# Antibody Fv design review: Histone H1 from Actinomycetota

Target, Histone H1: MQISEQNNDEIIQQLKNISETLGDRALIALKEAHASGESKRPDSERKLTQARRAIEKAISHLISE

Starting Fv, numbered sequentially along each chain: VH: QVKLVESGGGVVQPGRSLRLSCEASGFNLNSFTMHWVRQAPGKGLEWVAVITRSENITYYADSVKGRFTISRDNSKNTVFMQMDSLRAEDTAVYYCHRRQSYFHKIIDYWGQGTLVTVSS VL: DIQMTQSPSTLSASVGDRVTITCRASQSIADELAWYQQKAGKAPKLLIYKGSILQSGVPSRFSGSGSETDFTLTISSLQPDDVATYYCQQSDLMILTFGQGTKVEIK

All structures and binding effects described here come from prediction, not measurement.

## The VH side of the interface

The first candidate changed VH valine 50 to isoleucine, and the predicted complex was tighter. Val50, in CDR-H2, had only grazed target Leu27, whereas isoleucine rested against it, probably because the extra carbon filled a small hydrophobic gap. VH Thr52 also gained a hydrogen bond to target Asp24, while VH Phe103 left target Ser60. This became the current lead.

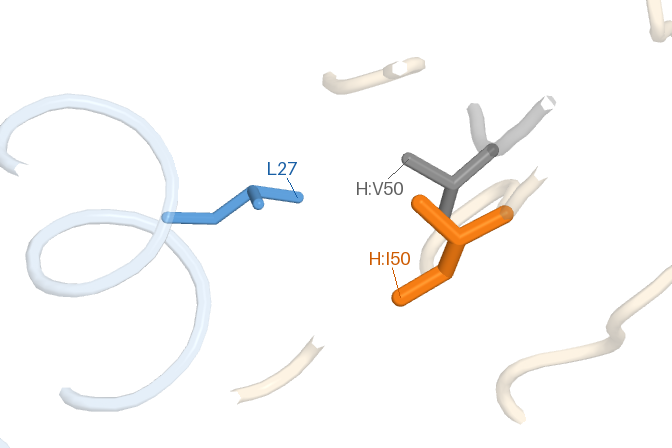
VH valine 50 to isoleucine beside target Leu27, with the old side chain gray, the new one orange and target residues blue. Here and below, any dashes link polar atoms that lie close in one sampled model; the description keeps to bonds found in a majority of the models.

Next came VH threonine 33 to valine and tyrosine 59 to proline, which our calculations indicated strongly disfavored complex formation. No reliable pose emerged. Thr33 had hardly reached target Glu20, but Tyr59 had lain against target Leu27, Lys31 and His34, hydrogen-bonding to the histidine. Losing that broad ring seemed the likelier cause, though it was not tested alone.

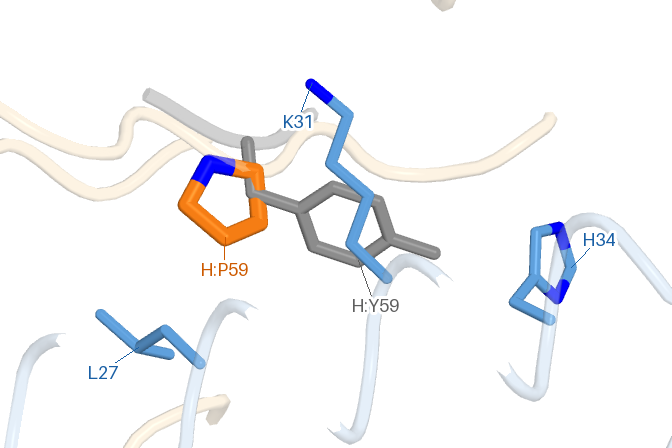
VH tyrosine 59 to proline, with target Leu27, Lys31 and His34.

## The CDR3 loops and the target's arginines

Compared with the current lead, the candidate changing VL glutamate 32 to aspartate and aspartate 92 to phenylalanine lost predicted affinity. Asp32 retained a salt bridge to target Arg53. Phe92 leaned on target Thr49 and Arg53 but could not replace the salt bridges from Asp92 to target Arg41 and Arg53, suggesting that this basic patch preferred charge to bulk.

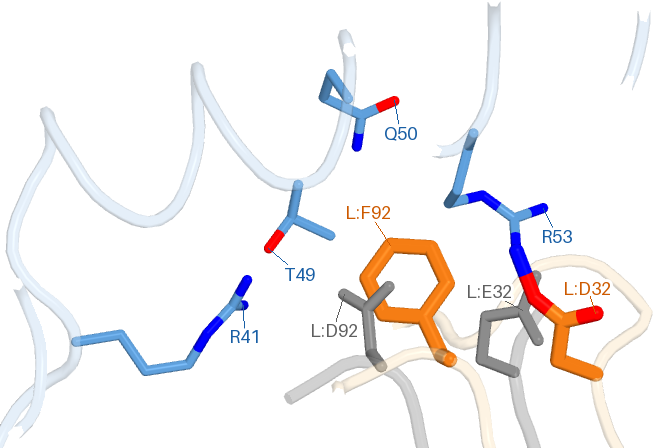
VL aspartate 92 to phenylalanine and glutamate 32 to aspartate, with target Arg41, Thr49 and Arg53.

With VH tyrosine 102 to threonine, VH phenylalanine 103 to asparagine and VL isoleucine 95 to phenylalanine in place, the Fv was expected to bind far worse. Position 102 stayed peripheral, and Phe95 still met target Leu30. Asn103 traded the ring's contact with target Lys57 for a backbone hydrogen bond to target Glu56. These modest differences did not explain so large a drop.

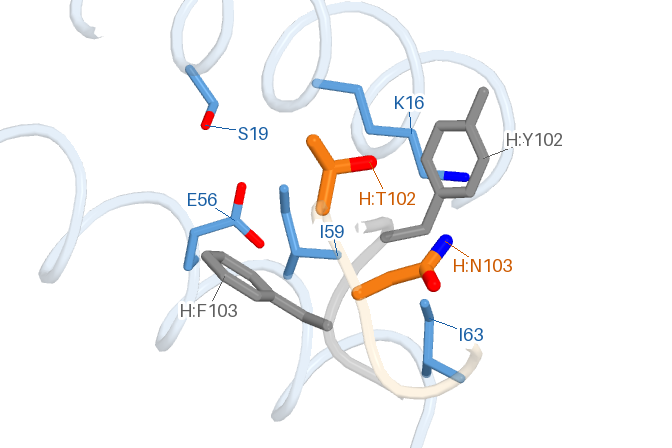
VH phenylalanine 103 to asparagine and tyrosine 102 to threonine near target Lys16 and Glu56, with the old binder overlaid on the new pose.

When VH tyrosine 102 to proline, VH phenylalanine 103 to tyrosine and VL leucine 93 to valine were introduced, the modelled complex was weaker. Pro102 made no lasting contact, the ring at 103 moved from target Lys57 to Glu56, and Val93 stayed against target Arg41. Elsewhere, VH Thr52 lost its bond to target Asp24 and VL Met94 left target Leu27, so the cost may have been partly indirect.

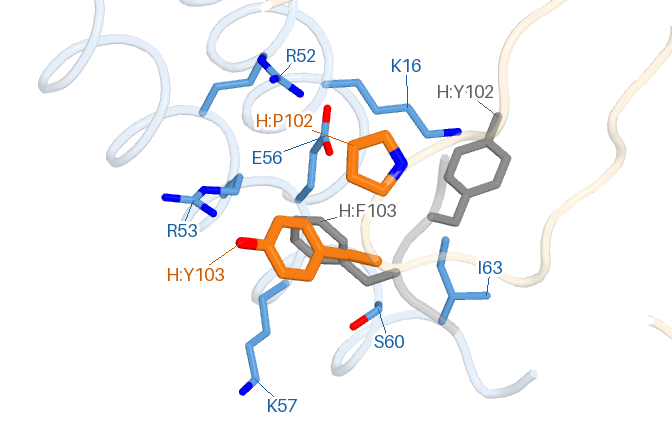
VH phenylalanine 103 to tyrosine and tyrosine 102 to proline, with target Lys16, Glu56 and Lys57.

The calculations indicated that VL glutamate 32 to glycine, aspartate 92 to isoleucine and isoleucine 95 to aspartate together heavily disfavored binding. The complex could not be modelled with confidence. The changes removed both acids that had paired with target Arg53 and put a charge where Ile95 had met hydrophobic target Leu30, each a plausible liability.

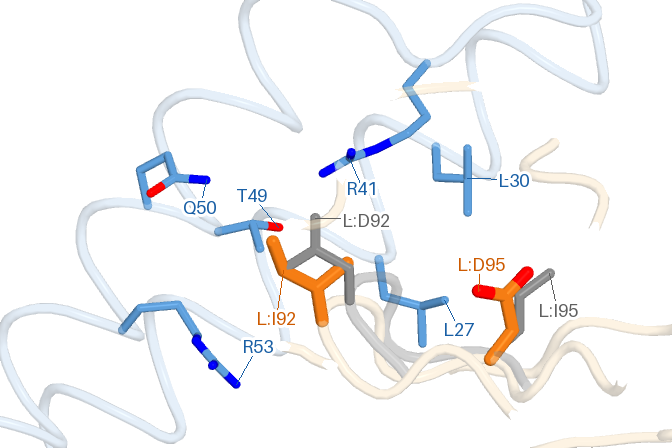
VL aspartate 92 to isoleucine and isoleucine 95 to aspartate, with target Leu30, Arg41 and Arg53.

The candidate carrying VH arginine 53 to glycine, VL aspartate 92 to glutamate and VL isoleucine 95 to proline showed a large loss of predicted affinity. Its pose was also uncertain. Glycine had no side chain to meet target Asn17 and Glu20 as VH Arg53 had, and proline may have distorted CDR-L3 near target Leu30. The charge-preserving glutamate could not be judged separately.

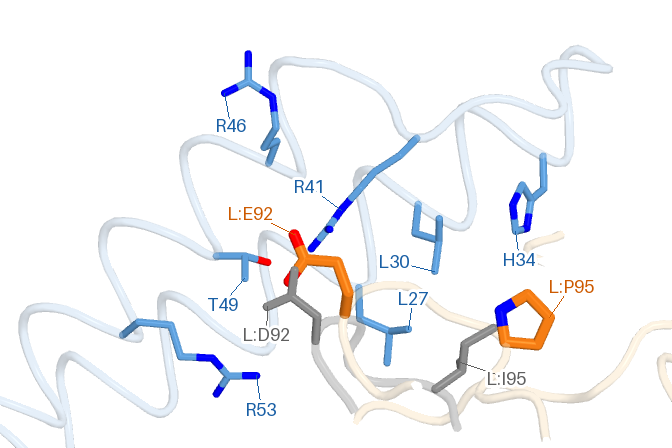
VL aspartate 92 to glutamate and isoleucine 95 to proline near target Leu30, Arg41 and Arg53, with the variant overlaid on the earlier pose.

With VH tyrosine 59 to glycine, VL serine 28 to glutamate and VL leucine 93 to tyrosine, predicted binding was much poorer. Glu28 preserved a backbone hydrogen bond to target Arg41, and Tyr93 reached beyond that arginine to target Leu30 and Glu45. Gly59, however, gave up the tyrosine's contacts with target Leu27, Lys31 and His34, again pointing to that ring's importance.

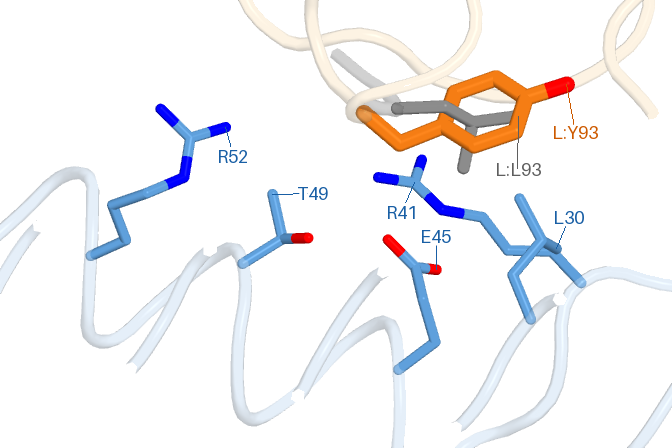
VL leucine 93 to tyrosine, with target Leu30, Arg41 and Glu45.

When VL leucine 93 to isoleucine was introduced alone, the computed complex weakened. The side chain still touched target Arg41, but the hydrogen bonds from VL Ser28 to that arginine and from VH Thr52 to target Asp24 disappeared. Branching nearer the backbone may have disturbed the fit.

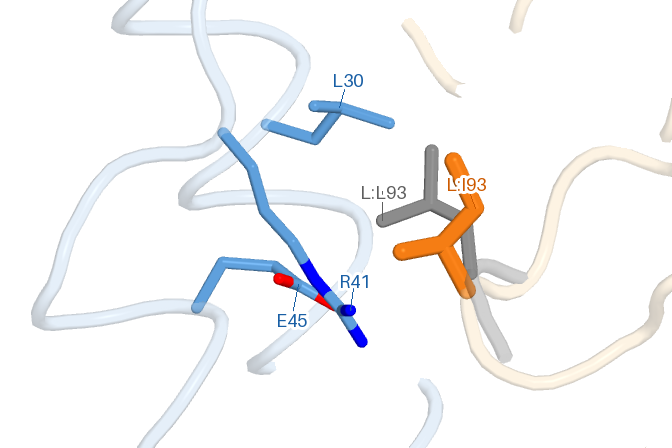
VL leucine 93 to isoleucine, with target Leu30, Arg41 and Glu45.

## CDR-H2 and the neighboring loops

Our calculations indicated that VH arginine 53 to threonine with isoleucine 57 to lysine disfavored complex formation. Thr53 hydrogen-bonded to target Glu20, and Lys57 formed a salt bridge with target Asp24 but abandoned the isoleucine's contacts with target Leu27 and Ile28. The pose shifted, pulling VH Ile50 off Leu27 and breaking hydrogen bonds from VH Thr52 and Thr58. The new polar contacts apparently did not repay those losses.

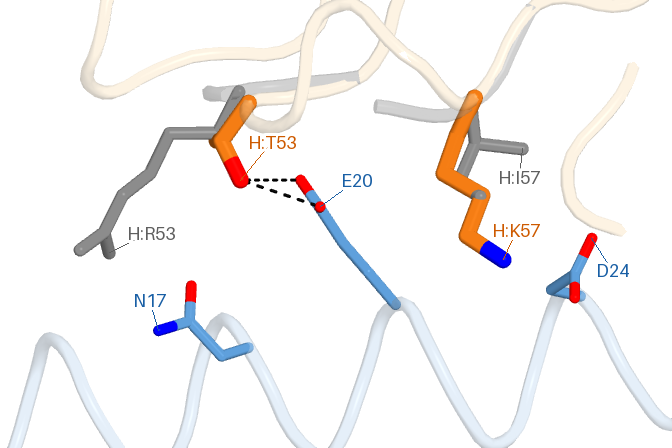
VH arginine 53 to threonine and isoleucine 57 to lysine near target Asn17, Glu20 and Asp24, with the old binder overlaid on the new pose.

Against the current lead, the candidate combining VH isoleucine 50 to leucine, VH tyrosine 102 to threonine and VL leucine 93 to valine lost a great deal of predicted affinity. Leu50 still met target Leu27, Val93 still met target Arg41, and Thr102 shed only marginal contacts. The contacts left this result unexplained.

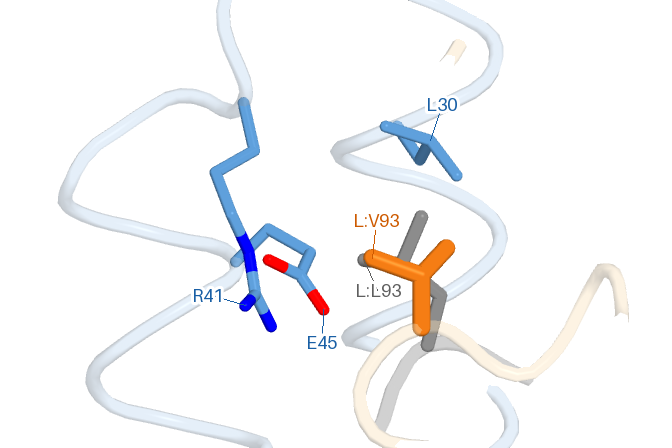
VL leucine 93 to valine, with target Leu30, Arg41 and Glu45.

With VH arginine 53 to tyrosine, VH serine 54 to glycine and VL glutamine 27 to aspartate in place, the Fv was expected to bind better. Position 53 swapped a hydrogen bond to target Asn17 for one to Glu20. The Gly54 backbone also bonded to Glu20, and the VH Glu55 backbone to target Asp24. Asp27 exchanged a hydrogen bond to the target Arg41 backbone for a salt bridge with target Arg46. Either region could have supplied the gain, and all three changes entered the current lead.

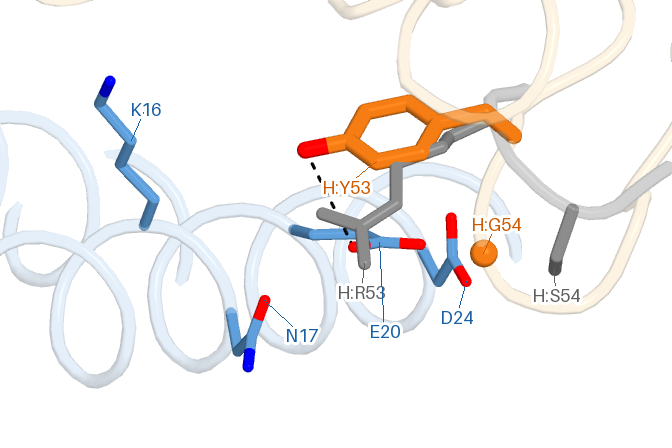
VH arginine 53 to tyrosine and serine 54 to glycine, with target Asn17, Glu20 and Asp24.

## The CDR3 loops and CDR-L1

When VH tyrosine 102 to leucine was introduced, the predicted complex was about as tight as before. Tyr102 had only brushed target Lys16 and Ile59, so leucine's lack of a stable contact probably cost little, even though VH Tyr53 lost its bond to target Glu20. The current lead kept the tyrosine.

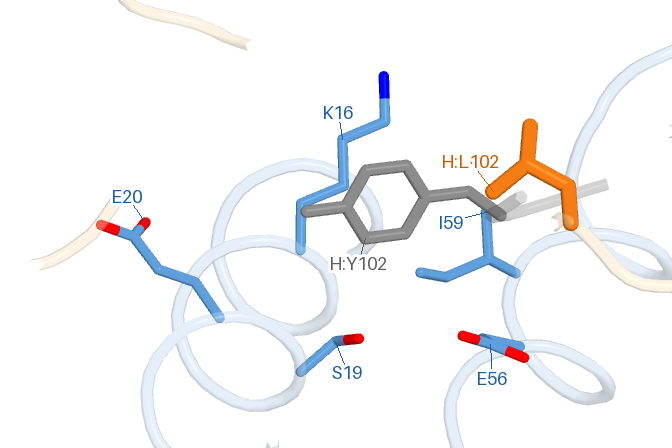
VH tyrosine 102 to leucine, with target Lys16, Glu20 and Ile59.

The calculations indicated that VL leucine 93 to isoleucine, now on the newer lead, disfavored binding. Ile93 kept target Arg41 and Glu45 and added Leu30, while VH Tyr53 lost its bond to target Glu20. Since the preceding candidate had tolerated that loss, leucine's shape seemed a better explanation.

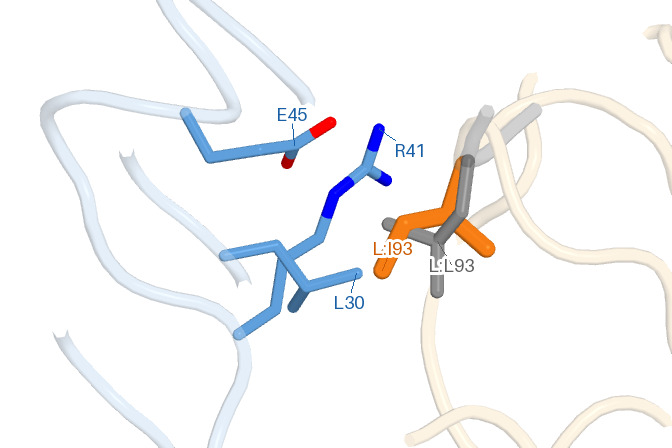
VL leucine 93 to isoleucine in the newer lead, with target Leu30, Arg41 and Glu45.

Relative to the current lead, the candidate with VL methionine 94 to proline showed reduced predicted affinity. Met94 had lain over target Gly23 and Leu27. Proline kept Leu27 and picked up target Ala26 and Glu45 but left Gly23, and the bond from VH Tyr53 to target Glu20 was again absent. Flexible methionine probably filled the space above the glycine better.

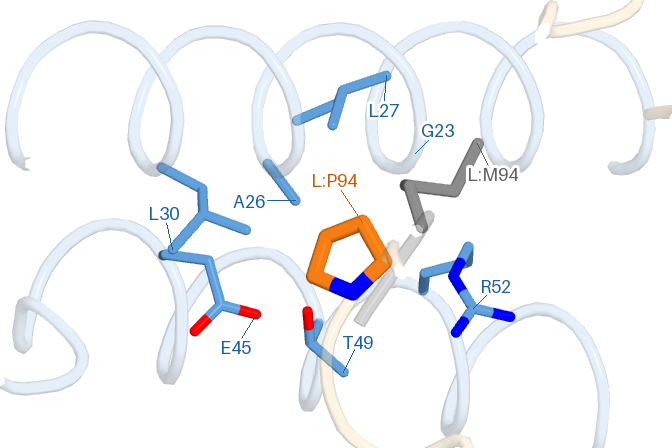
VL methionine 94 to proline, with target Gly23, Ala26, Leu27 and Glu45.

With VL serine 28 to glycine, isoleucine 29 to tyrosine and serine 91 to tyrosine, the Fv was predicted to bind worse. The backbone hydrogen bond at 28 switched from target Arg41 to Arg46, Tyr29 only skimmed Arg41, and position 91 kept its backbone bond to target Arg53. The rings added no real contact and may have crowded the loops.

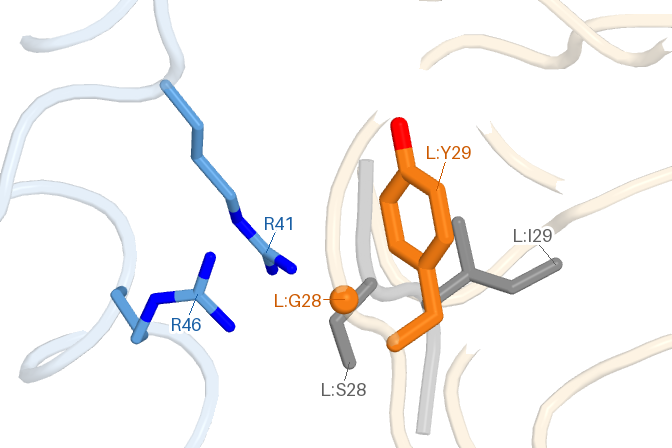
VL serine 28 to glycine and isoleucine 29 to tyrosine, with target Arg41 and Arg46.

When VH tyrosine 53 to asparagine and VL serine 28 to lysine were introduced, the modelled complex was tighter. The smaller Asn53 preserved both the close contact and the hydrogen bond with target Glu20, although VH Gly54 lost its own bond there. The Lys28 backbone bonded to target Arg46 as well as Arg41, so any benefit there may have come from loop geometry rather than charge. Neither change was isolated, and both were kept.

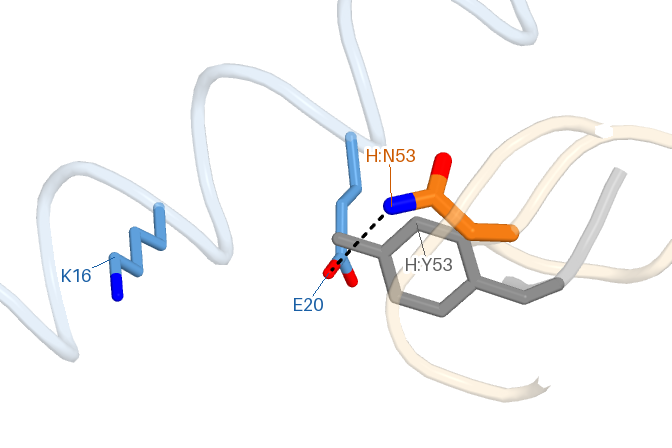
VH tyrosine 53 to asparagine, with target Lys16 and Glu20.

## The whole interface

That candidate was the best overall, with a confidently modelled interface and far better predicted binding than the start. It carried VH Ile50, Asn53 and Gly54, and VL Asp27 and Lys28.

Final Fv: VH: QVKLVESGGGVVQPGRSLRLSCEASGFNLNSFTMHWVRQAPGKGLEWVAIITNGENITYYADSVKGRFTISRDNSKNTVFMQMDSLRAEDTAVYYCHRRQSYFHKIIDYWGQGTLVTVSS VL: DIQMTQSPSTLSASVGDRVTITCRASDKIADELAWYQQKAGKAPKLLIYKGSILQSGVPSRFSGSGSETDFTLTISSLQPDDVATYYCQQSDLMILTFGQGTKVEIK

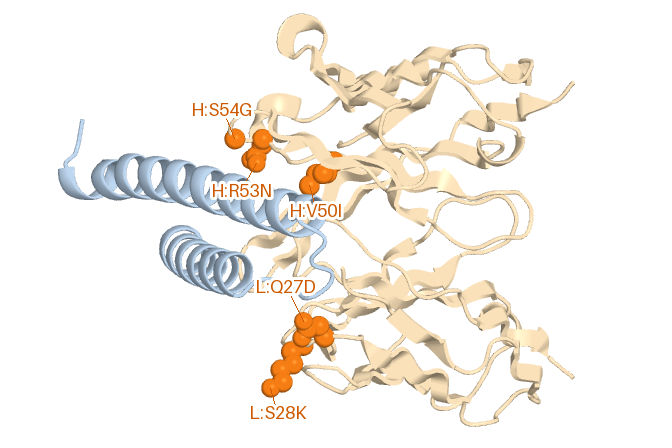
The final complex, with the target pale blue, the binder pale orange and side chains differing from the start as orange spheres.

The predictions favored hydrophobic cover for target Gly23, Leu27, Ile28 and Leu30, supplied by VH Ile50 and Ile57 and VL Met94 and Ile95, with VH Tyr59 extending to target Lys31 and His34. Target Glu20 and Asp24 suited neutral hydrogen-bonding groups, such as VH Asn53, Thr52 and the CDR-H2 backbone. Target Arg41, Arg46 and Arg53 suited acids at VL 27, 32 and 92, with leucine at VL 93 against Arg41. VH 102 tolerated leucine.

The clearest changes to avoid were isoleucine at VL 93 and proline at VL 94, each predicted to weaken binding on its own. Every candidate replacing VH Ile57, Tyr59 or Phe103, or VL Glu32, Asp92 or Ile95, also fared worse, though always with other changes present. The predictions therefore favored keeping those residues while refining CDR-H2 and CDR-L1 around them.